# Mutants of a nanobody designed against muconolactone Delta-isomerase

Target, muconolactone Delta-isomerase from Pseudomonadota: MLFLIHFEVTVPADTPTELKEQLRQGEHARAFEFIEAGKLRRIWRPVGTADTCCIWEADSLEELHAAVRSLPLYPYMKLSVTPLVEHPVAVAWKKEHGPMPAF

Starting nanobody (VHH): QVQLVESGGGLVQAGGSLRLSCAASGSTDDIFFMGWYRQAPGKERELVAAIYWPSSIIYYADSVKGRFTISRDNAKNTVYLQMNSLKPEDTAVYYCAADVDGGNEKYWGQGTQVTVSS

The site comprised target residues E18, L19, Q22, L23, G26, R69 and S70 in helices, and P16, P72, Y74, P75 and Y76 in loops. Residues were numbered sequentially along each chain, not by an antibody scheme. All structures and effects were obtained by computation, with no experimental measurement.

In the starting model, the nanobody's CDR2 lay across target L19, L23, S70, P72 and Y76, and CDR1 reached P75. CDR3 residue D101 formed a salt bridge with target R69 and a hydrogen bond to Y74. From the framework, L47 touched target P16, while K65 paired with target E18 and the like-charged D62 lay nearby.

All mutations were in the nanobody. Each mutant was compared with the parent sequence, meaning the best design up to that point.

## 1. P54L

P54, in CDR2, rested against target S70. With leucine in its place, predicted affinity rose, and the mutation was kept. L54 packed on target R69 instead, probably because the longer side chain could reach the nonpolar stem of the arginine.

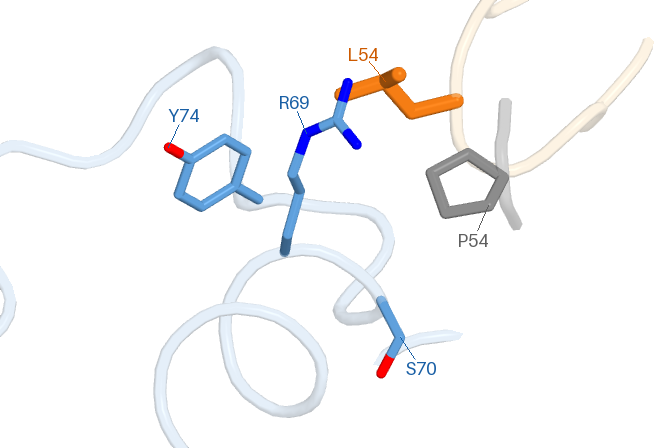
P54L near target R69, S70 and Y74, with the old side chain in gray, the new one in orange and target residues in blue. Only one of the repeated predictions is pictured each time, with dashes for its possible hydrogen bonds; some don't hold up in repeat predictions, and the text doesn't count them.

## 2. K106N

K106, in CDR3, had no persistent contact with the target. The asparagine mutant ranked worse and was discarded. N106 made no lasting contact either, so the contacts did not explain the loss.

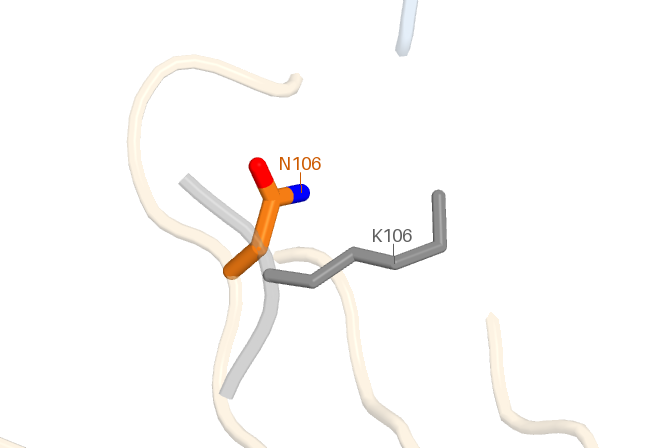
K106N, with the old binder laid onto the new pose and no target residue close enough to draw.

## 3. F32L

In the parent sequence, CDR1 residue F32 lay against target P75 and Y76. Leucine ranked better and was carried forward. L32 kept P75 and exchanged Y76 for Y74, suggesting that a smaller, branched hydrophobic side chain fitted this loop more comfortably than a flat ring.

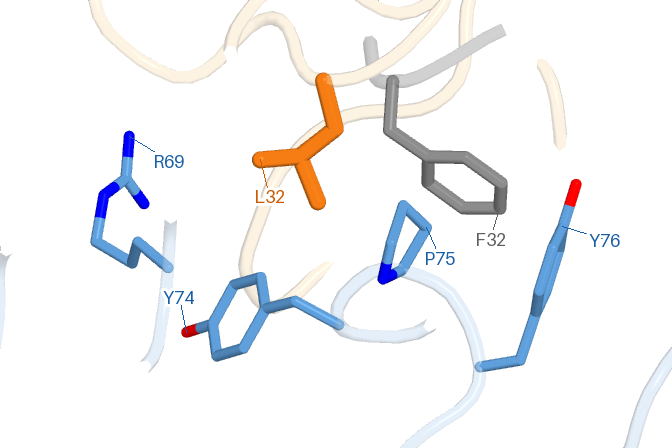
F32L beside target R69, Y74, P75 and Y76.

## 4. Y59M

Y59, at the end of CDR2, covered target P16 and L19. Predicted affinity fell sharply with methionine, and tyrosine was retained. The mutant could not be placed on the target with confidence, so its contacts were unknown. A flexible chain may have been a poor substitute for a rigid ring against the proline.

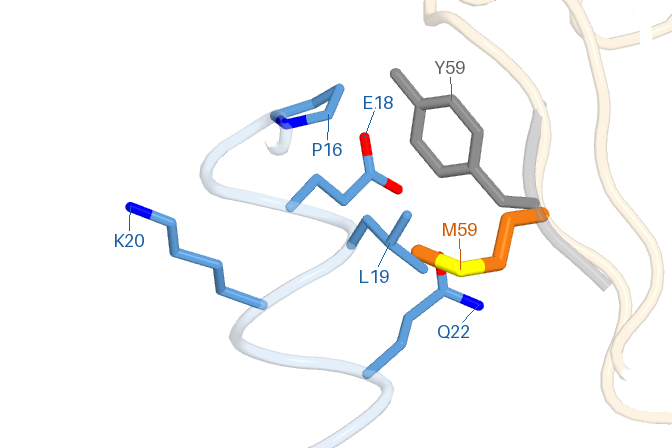
Y59M laid onto the earlier design's pose, with target P16, E18, L19, K20 and Q22.

## 5. D29K+D99N

D29 in CDR1 only grazed target R69, and D99 in CDR3 only grazed Y76. The double mutant ranked about level with the parent sequence and was not adopted. K29 remained marginal at R69, N99 brushed P75, and nanobody F33 gained packing on Y76. Both mutated positions were peripheral, which may explain why removing two negative charges and adding a positive one had little net effect.

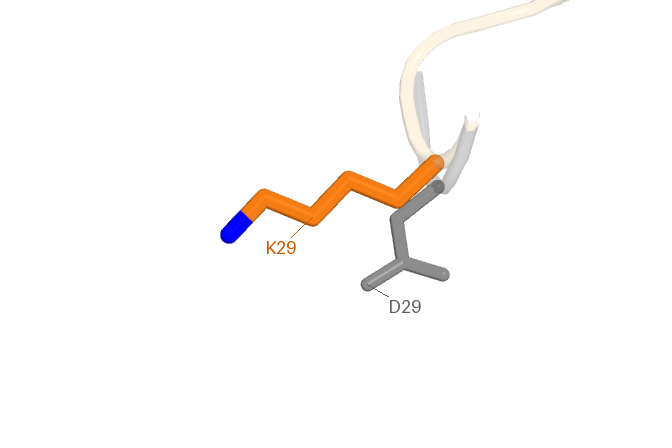
D29K, with no target residue near enough to be shown.

## 6. D29T+S55D

This mutant altered D29, at the fringe of target R69, and CDR2 residue S55, which packed on P72. It ranked worse, and both mutations were dropped. T29 gained a backbone hydrogen bond to R69, and D55 still lay on P72. Shielding a carboxylate from water against a proline could have been costly, but the two mutations were not tested separately.

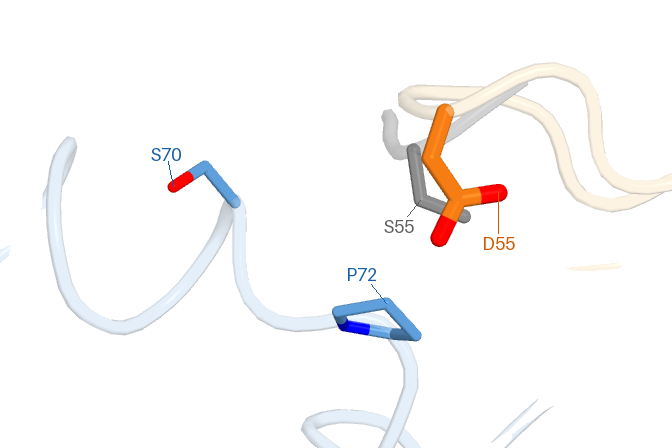
S55D next to target S70 and P72.

## 7. Y59F

Phenylalanine removed only the hydroxyl from the nanobody ring that covered target P16 and L19. Predicted affinity was essentially unchanged, and Y59 stayed. F59 preserved both contacts, and nanobody I57 gained one with Q22. The hydroxyl therefore appeared dispensable as long as the ring remained.

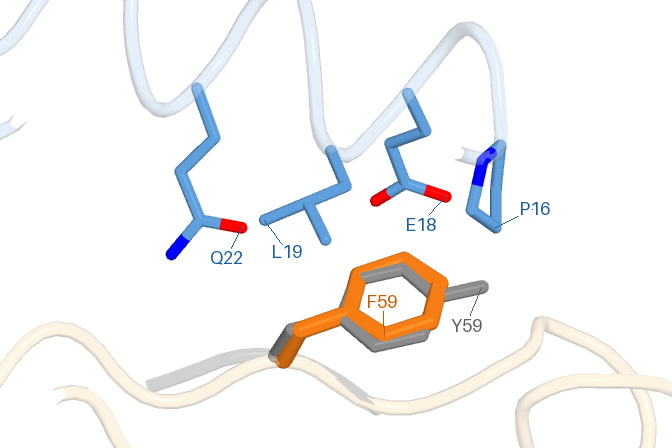
Y59F with target P16, E18, L19 and Q22.

## 8. W53V

W53 lay in CDR2 but did not consistently touch the target. The valine mutant ranked better and became the parent sequence. V53 likewise made no regular contact, although nanobody I57 now packed on target Q22. The benefit was presumably indirect, perhaps because the loop settled differently without the bulky indole.

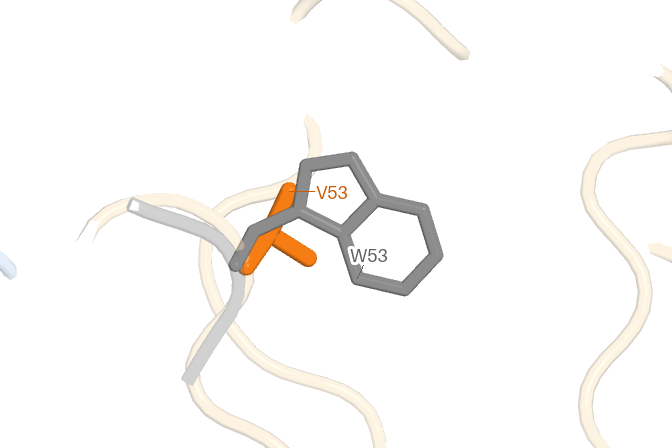
W53V, with no target residue within drawing range.

## 9. I57S

I57, in CDR2, spanned target Q22, L23 and P72. Serine lowered the predicted affinity and was rejected. S57 made only a glancing contact with Q22, and nanobody S55 lost its packing on P72. The small polar residue probably left uncovered the nonpolar surface that isoleucine had filled between helix and loop.

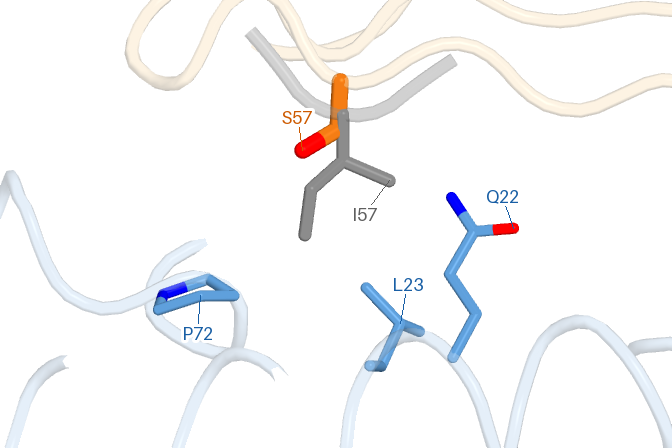
I57S facing target Q22, L23 and P72.

## 10. F33I+S56P

F33 in CDR1 made only faint contact with target Y76, and S56 in CDR2 had no stable target partner. Together the two mutations raised the predicted affinity, and both were kept.

I33 packed on target P75 and Y76, whereas P56 still had no steady contact. Nanobody Y52 lost its packing on P75, and target Q22 lost both its contact with I57 and its hydrogen bond to the I58 backbone. Better packing by isoleucine or stiffening of CDR2 by proline could have outweighed these losses, but neither mutation could be credited alone.

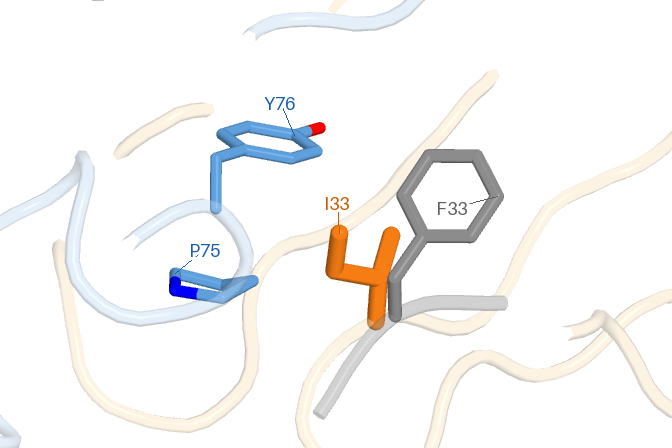
F33I beside target P75 and Y76.

## 11. Y59V

Valine replaced the nanobody tyrosine that lay on target P16 and L19. The mutant ranked far worse and was set aside. V59 reached only L19, and the L47 contact with target P16 and the Y52 contact with L19 both disappeared. A new backbone hydrogen bond from nanobody D29 to R69 did not compensate. Hydrophobicity alone seemed insufficient here, and the ring may also have supported its neighbors' packing.

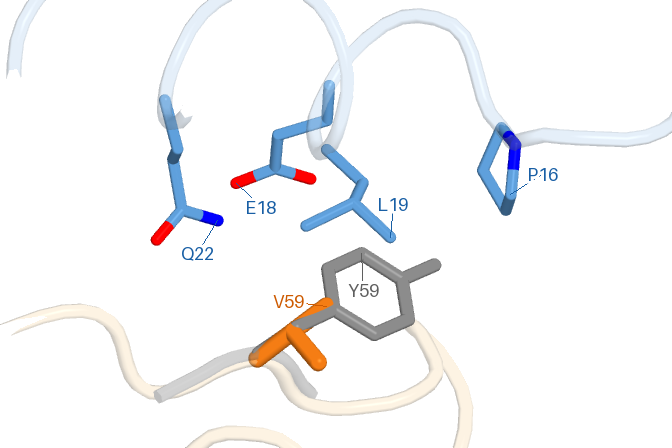
Y59V near target P16, E18, L19 and Q22.

## 12. L54M

Nanobody L54, which packed on target R69, was changed to methionine. The ranking hardly moved, so leucine remained. M54 made the same contact, suggesting that either aliphatic side chain was long enough to lie along the arginine.

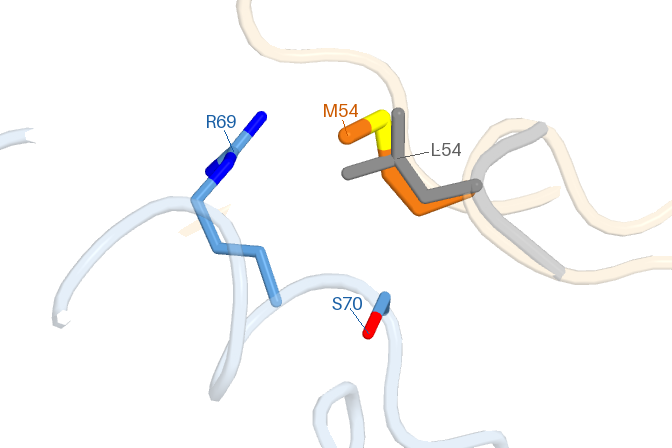
L54M with target R69 and S70.

## 13. L32R

Nanobody L32 sat against target Y74 and P75. Arginine caused a large fall in predicted affinity and was not kept. R32 still touched P75, but it lost Y74 and brought a positive charge close to target R69. Repulsion and poorer nonpolar packing probably both contributed.

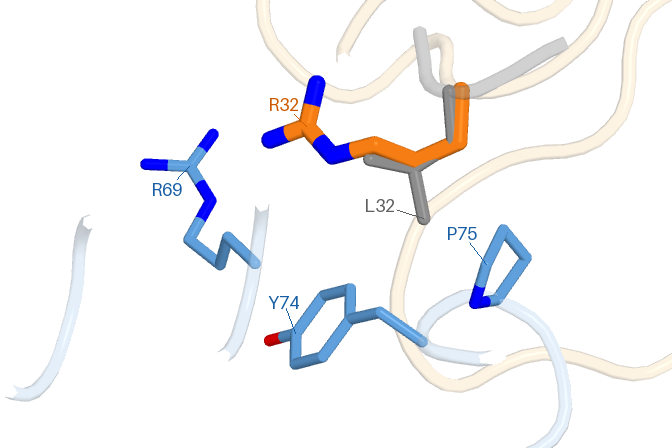
L32R among target R69, Y74 and P75.

## 14. Y59N

Here the nanobody ring over target P16 and L19 gave way to a small amide. This mutant ranked far below the parent sequence and was discarded. N59 touched L19 and hydrogen-bonded to Q22, but neither it nor nanobody L47 packed on P16. Nanobody I57 and the I58 backbone regained their contacts with Q22, and D29 formed a backbone hydrogen bond to R69. These additions apparently could not replace aromatic packing over P16.

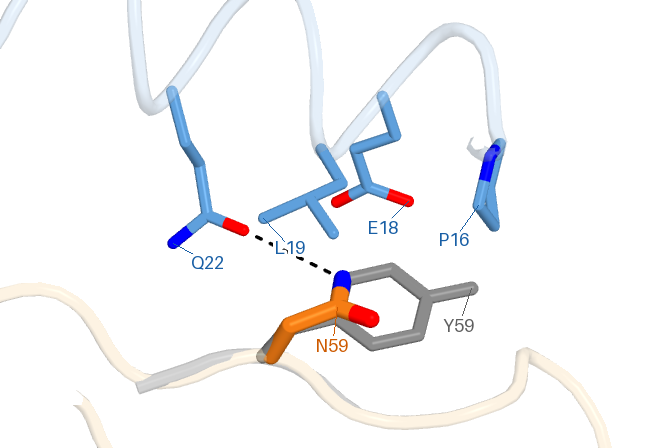
Y59N alongside target P16, E18, L19 and Q22.

## 15. L32G

Glycine removed the nanobody side chain that packed on target Y74 and P75. Predicted affinity fell, and L32 was retained. G32 scarcely reached P75, which instead packed with CDR3 residue D101 and formed a backbone-to-backbone hydrogen bond with G102. D101 lost its salt bridge to R69 and its hydrogen bond to Y74. Leucine may thus have both covered the target loop and helped to keep CDR3 in position.

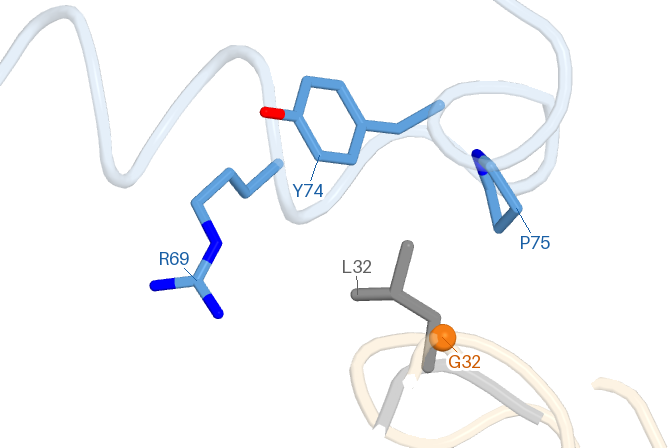
L32G with target R69, Y74 and P75.

## 16. Y52V

Y52, in CDR2, packed on target L19 and L23 and hydrogen-bonded to Y76. Valine ranked far worse and was rejected. V52 kept only a faint contact with L23. Elsewhere in the nanobody, L54 slipped from R69 to S70 and S55 left P72, while I57 gained Q22 and D29 gained a backbone hydrogen bond to R69. Valine was probably too short to fill this central position, allowing CDR2 to shift.

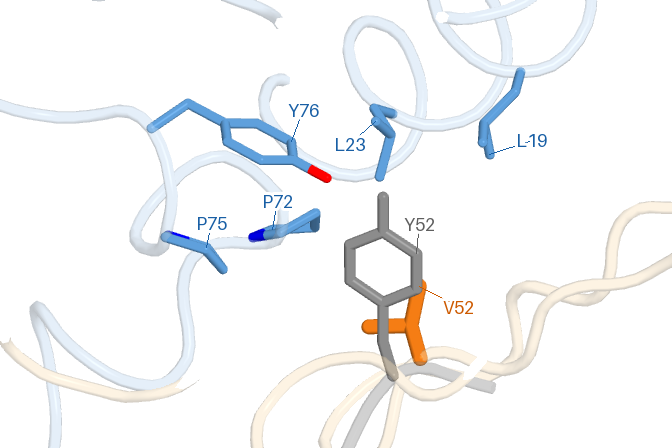
Y52V opposite target L19, L23, P72, P75 and Y76.

## 17. Y52W

Tryptophan enlarged the nanobody ring that contacted target L19, L23 and Y76. There was no appreciable change in predicted affinity, and tyrosine was left in place. W52 packed on L19, L23, P72 and Y76 and hydrogen-bonded to the P72 backbone instead of Y76. The nanobody I58 backbone also bonded to Q22 again. The indole seemed to do the same job as the phenol, with no net benefit from its extra contacts.

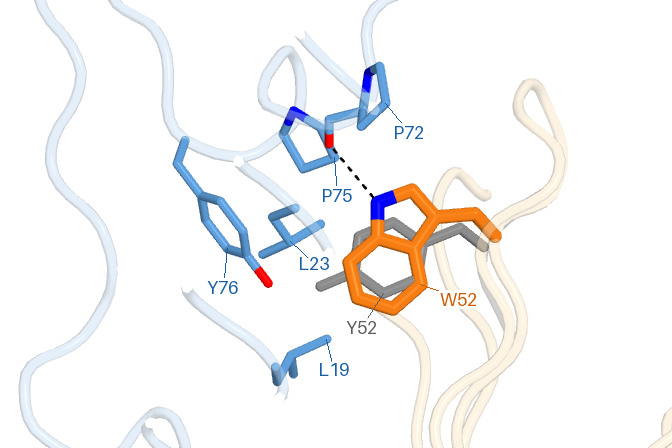
Y52W with target L19, L23, P72, P75 and Y76.

## 18. Y52E

Glutamate was substituted for the same tyrosine, which bridged the two target leucines and Y76. The mutant ranked worse and was dropped. E52 packed only on P72, losing L19, L23 and the Y76 hydrogen bond, although nanobody I57 picked up Q22. A charged side chain was probably ill suited to covering the leucines. The contacts did not make clear why it cost less than valine.

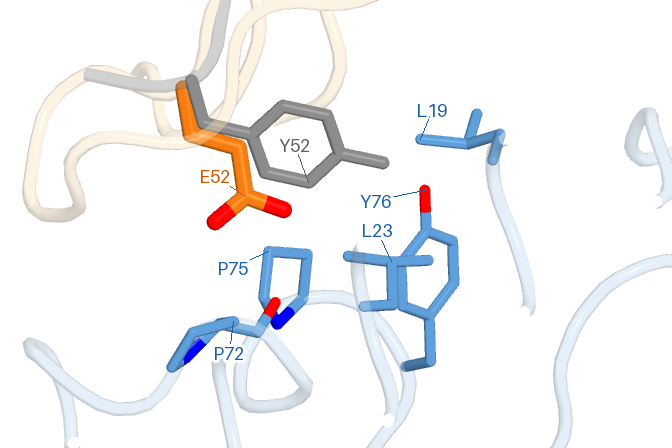
Y52E near target L19, L23, P72, P75 and Y76.

## 19. Y59R

Arginine took the place of nanobody Y59 over target P16 and L19. Predicted affinity dropped steeply, and the parent sequence stood. R59 touched both residues but formed no salt bridge with nearby target E18. As with valine, nanobody L47 lost P16 and Y52 lost L19, while D29 gained a backbone hydrogen bond to R69. I57 also gained Q22. Merely reaching the same residues appeared insufficient without the shape of an aromatic ring.

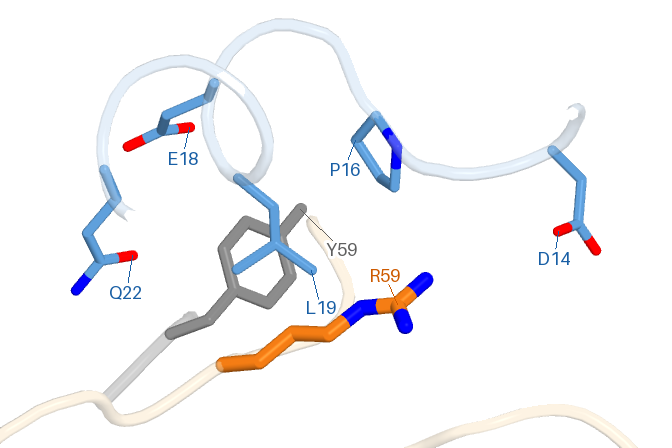
Y59R with target D14, P16, E18, L19 and Q22.

## Final design and what the target favors

The best design overall, from mutant 10, carried F32L+F33I+W53V+P54L+S56P. It ranked far better than the starting nanobody, and its interface was predicted with confidence.

Final sequence: QVQLVESGGGLVQAGGSLRLSCAASGSTDDILIMGWYRQAPGKERELVAAIYVLSPIIYYADSVKGRFTISRDNAKNTVYLQMNSLKPEDTAVYYCAADVDGGNEKYWGQGTQVTVSS

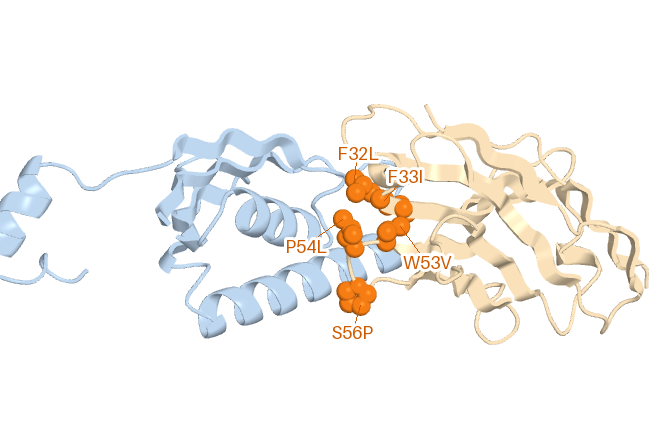
The final complex, with the target in pale blue, the nanobody in pale orange and side chains that differ from the start as orange spheres.

The predictions favored a largely hydrophobic interface built on two nanobody aromatics. Position 59, over target P16 and L19, accepted tyrosine or phenylalanine, whereas methionine, valine, asparagine and arginine were all heavily penalized. Position 52, over target L19 and L23, accepted tyrosine or tryptophan, each of which also supplied a hydrogen bond.

Around these rings, the models preferred aliphatic side chains: leucine at 32 against target Y74 and P75, leucine or methionine at 54 along R69, and isoleucine at 57 across L23 and P72. Nanobody I33 added packing on P75 and Y76, although it was tested only together with P56. Salt bridges from nanobody D101 to target R69 and from K65 to E18 flanked this core, but were not probed by mutating those residues.

The predictions argued against losing either aromatic ring, trimming position 32 to glycine or 57 to serine, putting a charge at 52 or 59, and placing a positive charge at 32 near target R69. Added hydrogen bonds did not rescue lost core packing. Positions without steady contact also mattered, since the models preferred valine to tryptophan at 53 and lysine to asparagine at 106.